Reading an antibody interface with a DUF503 protein

The target is a DUF503 domain-containing protein from a Planctomycetota bacterium, possibly a single domain of it: MLIAALQLELAIPWAMSLKDKRRAVKGLKERIRHRFKASTAEVGDLDLWRSAIIGVVLVGTDARVLEGCCRKIVDYVEEFPNARLEDFALEII

The starting antibody Fv, with its heavy (HC) and light (LC) chains each numbered sequentially: VH: EVQLQQSGAELVKPGASVKISCKASGYTFTRSKMNWVKQSRGKSLEWIGYIYSDLGYTNYNQRFKGKATLTVDKSSSTAYIQLNSLTSEDSAVYYCARYRYKNGEIKEYWGQGTSVTVSS VL: DIVMTQTTSSLSASLGDRVTISCRASQDIYGFVNWYQQKPDGTVKLLLYYAPSLQSGVPSRFSGSGSGTDYSLTISNLEPEDIATYYCQQTYIKTRTFGGGTKLEIK

This is the structural model for those sequences.
Amino acid sequence: MLIAALQLELAIPWAMSLKDKRRAVKGLKERIRHRFKASTAEVGDLDLWRSAIIGVVLVGTDARVLEGCCRKIVDYVEEFPNARLEDFALEII
Amino acid sequence: EVQLQQSGAELVKPGASVKISCKASGYTFTRSKMNWVKQSRGKSLEWIGYIYSDLGYTNYNQRFKGKATLTVDKSSSTAYIQLNSLTSEDSAVYYCARYRYKNGEIKEYWGQGTSVTVSS
Amino acid sequence: DIVMTQTTSSLSASLGDRVTISCRASQDIYGFVNWYQQKPDGTVKLLLYYAPSLQSGVPSRFSGSGSGTDYSLTISNLEPEDIATYYCQQTYIKTRTFGGGTKLEIK
């Protein structure tokens, strides 16, 4: 069993409150979960208005397949209009 | 202290290829986005693309697809741009610029630029 | 692509003045604006990101504002080191684009 742990570091520069940030983050988490059947959570920068760190977890049996899935998730996040991907990190455990 | 050191100036003939290096020091290379920018003489800055150090994930300006190829070598903390099928329109200064994102802050640092001159 | 327009290509101002450099996007860009300084020797530096956010180490006399399609960079108390060309950049969509630049000269 292999686990992909993908960390997404996001900016929400239009956010004018923590509520604005949480709305954008919730929308992205729900779309990732639904589209990719991944477990998602906000895991960092929880109290910052314009910054969020989202964790995404996938399980599988093949590291190259998991990397491919994570590339597709990054593709989706790069096109997401209400937040900007600033960095990501992937670890296969 | 963050430093981006680019390779030296290139004088090349039309039709050739050139590969410019951008060596990073003073930060964790695998946690940053490397941008490449072109500036023709007397002109504005033109974004070529960026590469994430992880997975070698790239995004290109459509105008540079087929012209430019971005790569990274994590072991040497070096990013590269290769320019193919050079013409006089490719004569420019090429910059690398690195992003660092942490705690909701961005820091960006630029290399010194690499001049490429394409002449017959 | 998103076009970034800096209608003023050059400005002249006196030391100690306050100047404002404008940048207009061809569509809403939701604060995804960076501002860069390019010195005459070619050195490029990020000043501001996400419209008003100041990069660490940039003097507080630089400030940014704007929303929607209209953004600006303000420089207060001009100093001789502020002689440069200033570029806006949108980073809202994957294809980043720069404005045409505004050259600042001090007289």
């Amino acid at each position: 069993m292999l686990i992909a742990a993908l960390q997404l570091e996001l900016a929400i520069p239009w956010a004018m409150s923590l509520k604005d940030k949480r709305r954008a983050v919730k929308g992205l988490k729900e779309r990732i979960r639904h589209r990719f059947k991944a477990s998602t959570a906000e895991v960092g920068d929880l109290d910052l208005w314009r910054s969020a760190i989202i964790g995404v977890v996938l399980v599988g049996t093949d590291a190259r397949v998991l990397e491919g899935c994570c590339r597709k998730i990054v593709d989706y996040v790069e096109e997401f209009p209400n937040a900007r991907l600033e960095d990501f990190a992937l670890e296969i455990i | 202290e963050v430093q981006l050191q680019q390779s030296g100036a290139e004088l090349v003939k039309p039709g050739a290829s050139v590969k410019i290096s951008c060596k990073a020091s003073g930060y964790t290379f695998t946690r940053s986005k490397m941008n490449w920018v072109k500036q023709s003489r007397g002109k504005s800055l033109e974004w070529i693309g960026y590469i994430y150090s992880d997975l070698g994930y790239t995004n290109y300006n459509q105008r540079f697809k087929g012209k430019a190829t971005l790569t990274v070598d994590k072991s040497s903390s070096t990013a590269y741009i290769q320019l193919n099928s050079l013409t006089s329109e490719d004569s420019a200064v090429y910059y690398c610029a690195r992003y660092r994102y942490k705690n909701g802050e961005i820091k960006e640092y630029w290399g010194q630029g690499t001049s490429v001159t394409v002449s017959s | 692509d998103i076009v970034m327009t800096q209608t003023t290509s050059s400005l002249s101002a006196s030391l100690g003045d306050r100047v404002t450099i404008s940048c207009r996007a061809s569509q809403d860009i939701y604060g995804f604006v960076n501002w860069y300084q390019q010195k005459p020797d070619g050195t490029v530096k990020l000043l501001l990101y996400y419209a008003p956010s100041l990069q660490s180490g940039v003097p507080s006399r630089f400030s940014g504002s704007g929303s929607g399609t209209d953004y600006s960079l303000t420089i207060s108390n001009l100093e001789p080191e502020d002689i440069a060309t200033y570029y806006c950049q949108q980073t809202y969509i994957k294809t980043r684009t720069f404005g045409g630049g505004t050259k600042l000269e001090i007289k």

Every structure here is computed, and every statement about binding is a prediction from a modeled interface rather than a measurement.

Do isoleucine in place of HC Asp54 and aspartate in place of HC Leu55 affect binding? They seem to: predicted binding weakens sharply. In CDR-H2, Asp54 hydrogen-bonds to the target's Leu90 backbone, while Leu55 rests against its Glu67, Arg71, Phe88 and Leu90. The variant trades these contacts for little more than a salt bridge to Arg71, apparently poor compensation. The starting design remains the incumbent, our best so far.

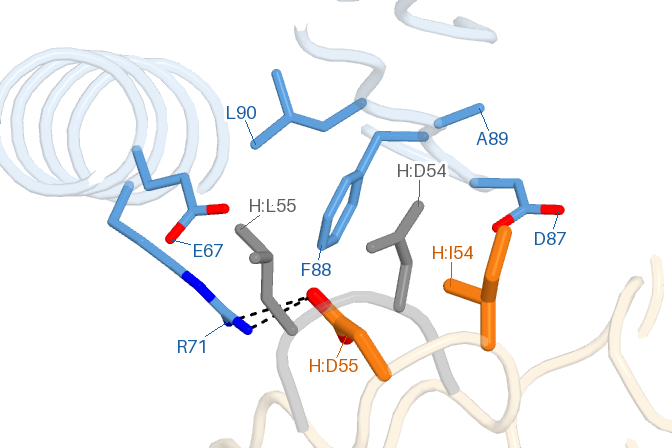
Aspartate for HC Leu55 and isoleucine for HC Asp54 near target Arg71, Phe88 and Leu90, with old side chains gray, new ones orange and target residues blue. Each close-up shows one of several predicted models, with close polar atoms joined by dashes; only those that persist from model to model count as bonds in the text.

What's the verdict on phenylalanine in place of HC Asp54 with serine in place of HC Tyr101? Unfavorable: much weaker predicted binding. Tyr101, in CDR-H3, lies against the target's Glu9 and Glu86 and hydrogen-bonds to its Ser51 and Leu10 backbone. Serine is probably too small to fill that space, but the variant cannot be placed reliably, so blame stays unassigned.

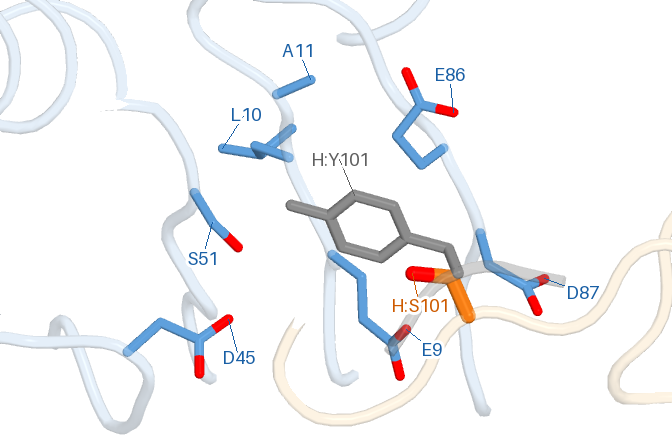
Serine for HC Tyr101 near target Glu9, Leu10, Ser51 and Glu86.

Before we order phenylalanine in place of HC Tyr52 with asparagine in place of LC Tyr30, do they hurt? No, they are predicted to be essentially neutral. Phe52 gives up hydrogen bonds to the target's Glu78 and Leu85 backbone but still covers its Asp87 and Phe88, suggesting the hydroxyl is dispensable. Asn30 only grazes target Trp14. Neither replacement is kept.

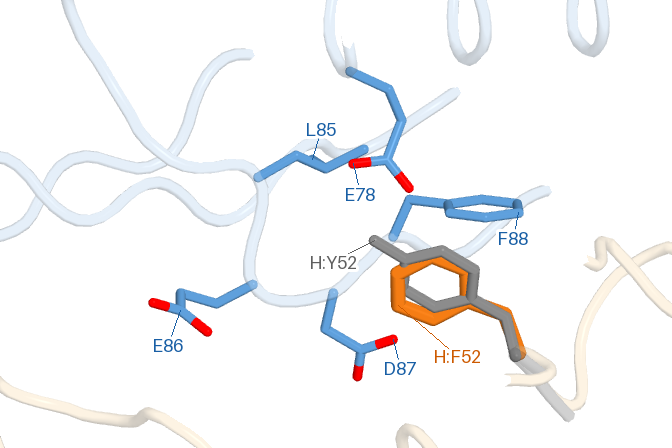
Phenylalanine for HC Tyr52 near target Glu78, Asp87 and Phe88.

A basic question: what do phenylalanine in place of HC Leu55 and proline in place of HC Gly104 do to affinity? They reduce it, by prediction. Phe55 keeps most of leucine's contacts but loses target Glu67, and neighboring HC Asp54 loses its bond to target Leu90. Pro104 makes no lasting contact, although HC Asn103 gains hydrogen bonds. Either a bulky ring or a stiffened loop could be responsible.

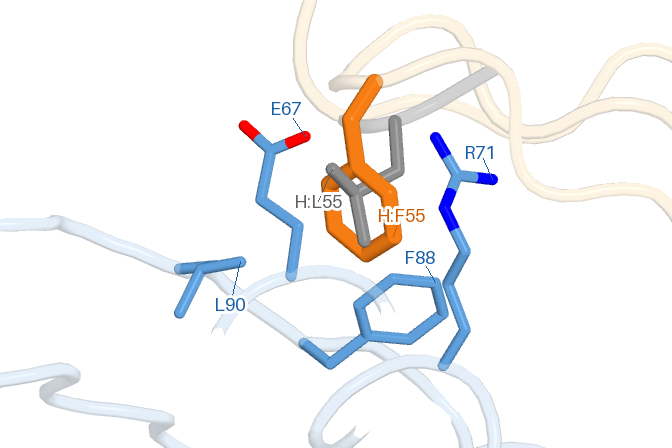
Phenylalanine for HC Leu55 near target Glu67, Arg71, Phe88 and Leu90.

Does binding change with tyrosine in place of HC Asp54 and leucine in place of HC Ile106? It seems to: modeled binding weakens. Tyr54 leans on target Leu90 without the backbone hydrogen bond, and HC Leu55 loses touch with target Glu67 and Leu90. Position 106 hardly reaches the target either way, so the ring may be displacing CDR-H2.

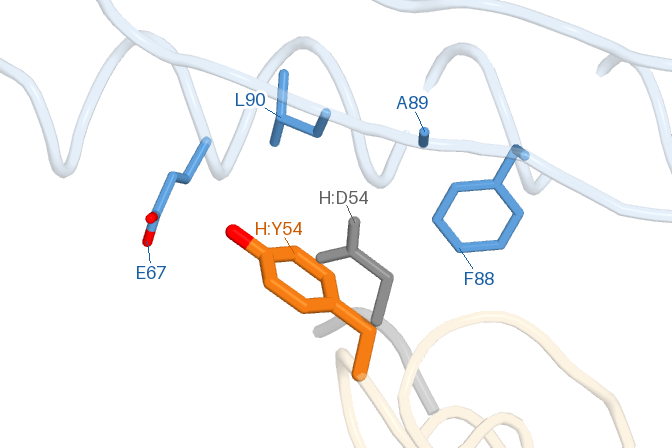
Tyrosine for HC Asp54 near target Glu67, Phe88 and Leu90.

How should we judge isoleucine in place of HC Leu55 with histidine in place of LC Gly31? Indifferent: no real predicted change. Ile55 holds target Arg71 and Phe88 but gives up Glu67 and Leu90, while His31 reaches the target's Pro13 and Trp14. A loss and a gain may cancel. The incumbent stays.

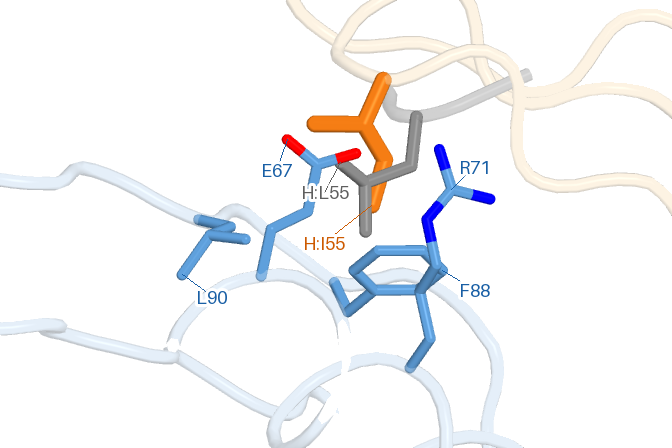
Isoleucine for HC Leu55 near target Glu67, Arg71, Phe88 and Leu90.

Is there any harm in histidine in place of HC Tyr57 with arginine in place of HC Tyr101? Yes, predicted binding suffers badly. Tyr57 lies along the target helix bearing Val74, Asp75 and Glu78, hydrogen-bonding to Asp75. Arginine might seem suited to the glutamates near position 101, but with both tyrosines gone the model finds no dependable arrangement, leaving no contacts to explain the result.

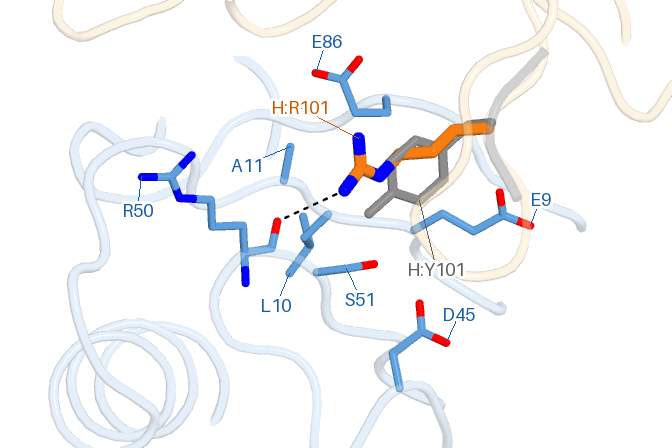
Arginine for HC Tyr101 near target Glu9, Asp45 and Glu86.

What happens to affinity with isoleucine in place of LC Tyr30 and lysine in place of LC Tyr92? The prediction rises. Neither tyrosine holds a stable contact. Now Ile30 sits against target Trp14, the Lys92 backbone hydrogen-bonds to target Arg84, and HC Asn103 gains a bond to target Asp45. Nonpolar contact with tryptophan plausibly helps, though we cannot divide the credit. This variant becomes the incumbent.

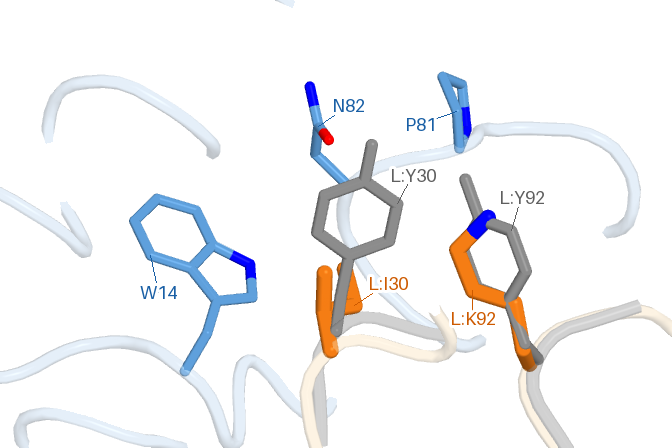
Isoleucine for LC Tyr30 and lysine for LC Tyr92 near target Trp14, Pro81 and Asn82.

Tell me, do valine in place of HC Asp54 and phenylalanine in place of HC Tyr101 affect binding? In the model, they don't appear to. Val54 touches target Phe88 but loses the Leu90 bond. Phe101 loses both hydrogen bonds yet nestles among target Glu9, Leu10, Ala11 and Glu86. The ring seems to matter more than its hydroxyl, but the pair is not kept.

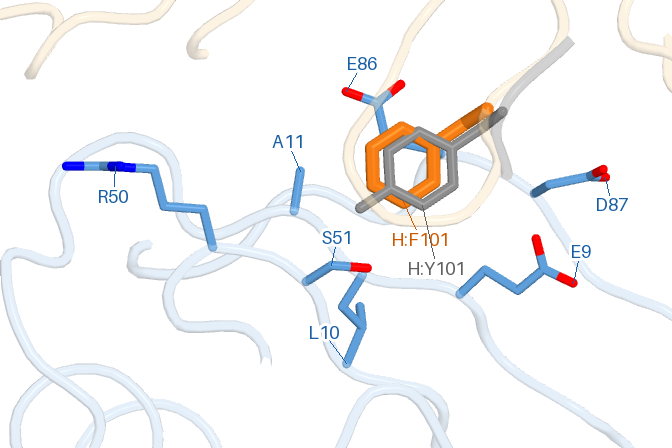
Phenylalanine for HC Tyr101 near target Glu9, Leu10, Ala11 and Glu86.

And the verdict on tryptophan in place of HC Tyr50 with serine in place of HC Asn103? Indifferent: predicted binding holds about level. Serine preserves the hydrogen bond to target Asp45. Trp50 merely brushes target Glu78, to which both Tyr50 and HC Asn59 lose their bonds, so these seem expendable. The incumbent stands.

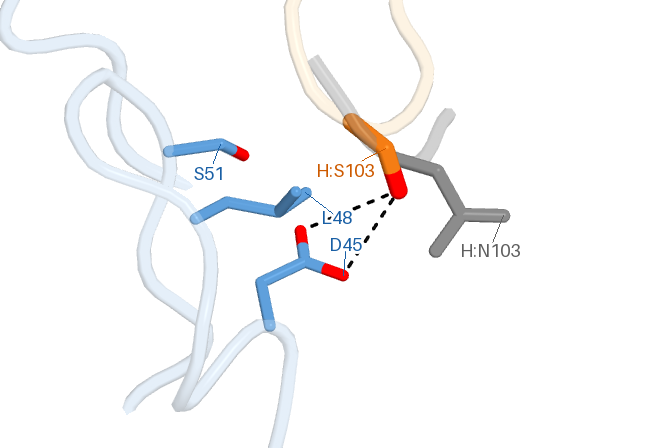
Serine for HC Asn103 near target Asp45, Leu48 and Ser51.

Would glycine in place of HC Ser32 and leucine in place of LC Ile30 hurt? No, they are predicted to help. Ser32 has no persistent contact, whereas the Gly32 backbone hydrogen-bonds to target Asp87, perhaps because glycine lets CDR-H1 settle closer. Leu30 keeps the contact with target Trp14, and HC Tyr57 regains one with target Glu78. Both replacements join the incumbent.

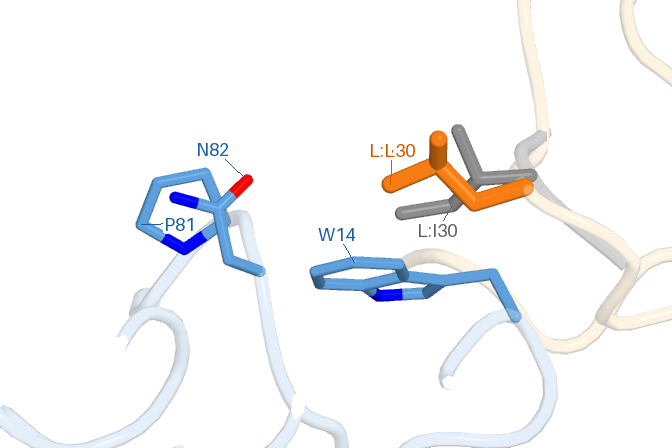
Leucine for LC Ile30 near target Trp14, Pro81 and Asn82.

What do aspartate in place of HC Arg31 and lysine in place of HC Leu55 do to affinity? They lower the prediction. Arg31 forms salt bridges with the target's Glu9 and Asp87, and aspartate loses both while bringing negative charge to an acidic patch. Lys55 retains only target Phe88, and HC Asp54 loses its contacts too. Either replacement could account for the decline.

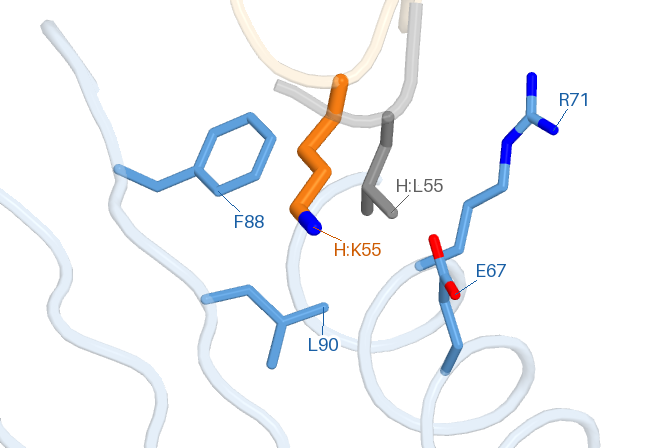
Lysine for HC Leu55 near target Glu67, Arg71, Phe88 and Leu90.

Do isoleucine in place of HC Arg31 and methionine in place of HC Asn103 make a difference? They seem to: predicted binding falls steeply. Ile31 finds no lasting partner, and HC Gly32 and Lys33 lose their hydrogen bond and salt bridge to target Asp87 and Glu86, respectively. Met103 exchanges the bond to target Asp45 for contact with Leu48. Nonpolar side chains probably serve these acidic spots poorly.

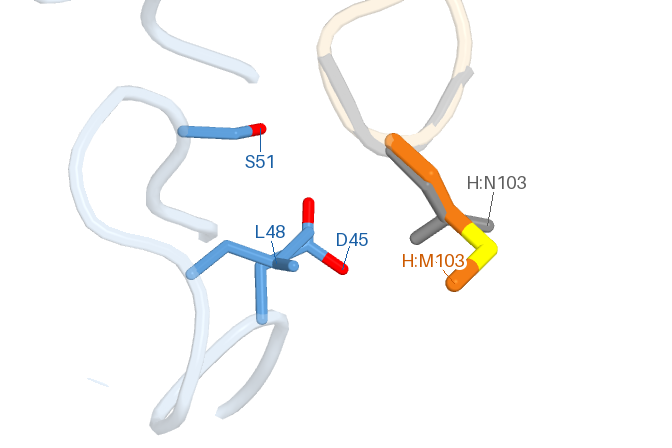
Methionine for HC Asn103 near target Asp45, Leu48 and Ser51.

What's your verdict on phenylalanine in place of HC Tyr101 with leucine in place of LC Gly31? Favorable: stronger predicted binding. Phe101 again trades hydrogen bonds for close contact, now including target Ser51. Leu31 rests on target Pro13, which glycine only skims, and HC Arg100 gains a salt bridge to target Asp87. Phe101 brought no net gain alongside Val54, so its own share is uncertain. Both are carried forward.

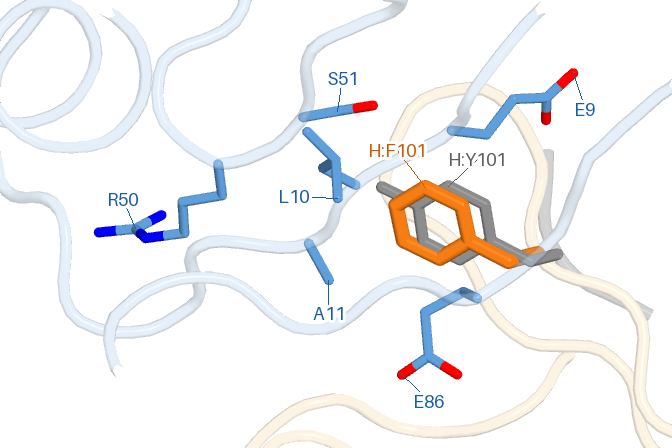
Phenylalanine for HC Tyr101 near target Glu9, Leu10, Ala11, Ser51 and Glu86.

Would we lose anything with arginine in place of HC Gly32 and asparagine in place of HC Tyr52? No, the predicted effect is about neutral. Arg32 takes over the salt bridge to target Glu9 as HC Arg31 loses both of its own. Asn52 replaces the ring's packing with hydrogen bonds to target Asp87 and the Phe88 backbone, while still touching Phe88. This looks like an even exchange, and the incumbent stays.

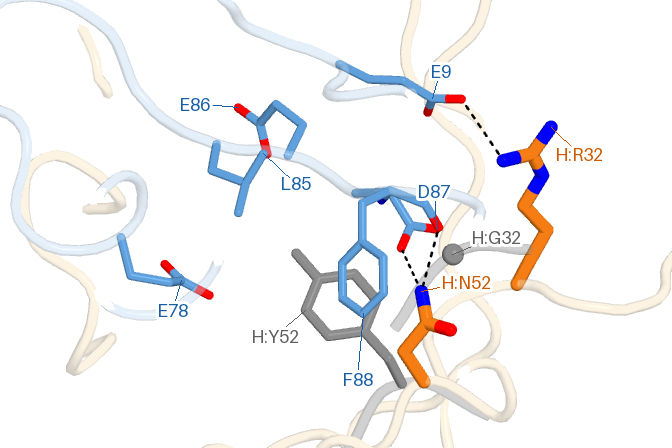
Asparagine for HC Tyr52 and arginine for HC Gly32 near target Glu9, Asp87 and Phe88.

The best design overall carries HC Gly32 and Phe101 with LC Leu30, Leu31 and Lys92. Its interface is modeled with confidence, and it is predicted to bind far better than the start: VH: EVQLQQSGAELVKPGASVKISCKASGYTFTRGKMNWVKQSRGKSLEWIGYIYSDLGYTNYNQRFKGKATLTVDKSSSTAYIQLNSLTSEDSAVYYCARYRFKNGEIKEYWGQGTSVTVSS VL: DIVMTQTTSSLSASLGDRVTISCRASQDILLFVNWYQQKPDGTVKLLLYYAPSLQSGVPSRFSGSGSGTDYSLTISNLEPEDIATYYCQQTKIKTRTFGGGTKLEIK

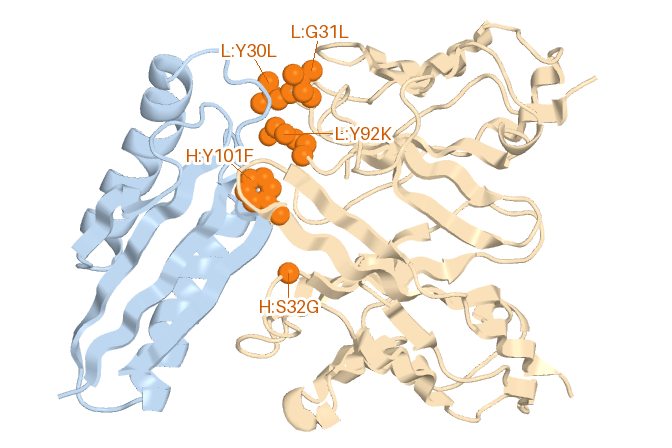
The final complex, with the target pale blue, the binder pale orange and side chains that differ from the start as orange spheres.

So what does this target want? Remembering that every replacement came paired, the predictions favor positive charge facing its Glu9, Glu86 and Asp87, supplied by HC Arg31, Lys33 and Arg100 and LC Arg96, with glycine at HC 32. They favor an aromatic ring at HC 101, leucine at HC 55 against target Phe88 and Leu90, and HC Tyr57 along the helix. Aspartate suits HC 54, although valine appears tolerable, and a small hydrogen-bonding side chain suits HC 103. Leucines at LC 30 and 31 cover target Trp14 and Pro13, with LC Lys92 bonding to its Pro81 backbone. HC 50 and 52 look forgiving.

The predictions argue against rings at HC 54, charges or a ring at HC 55, serine or arginine at HC 101, and removing the positive charge at HC 31.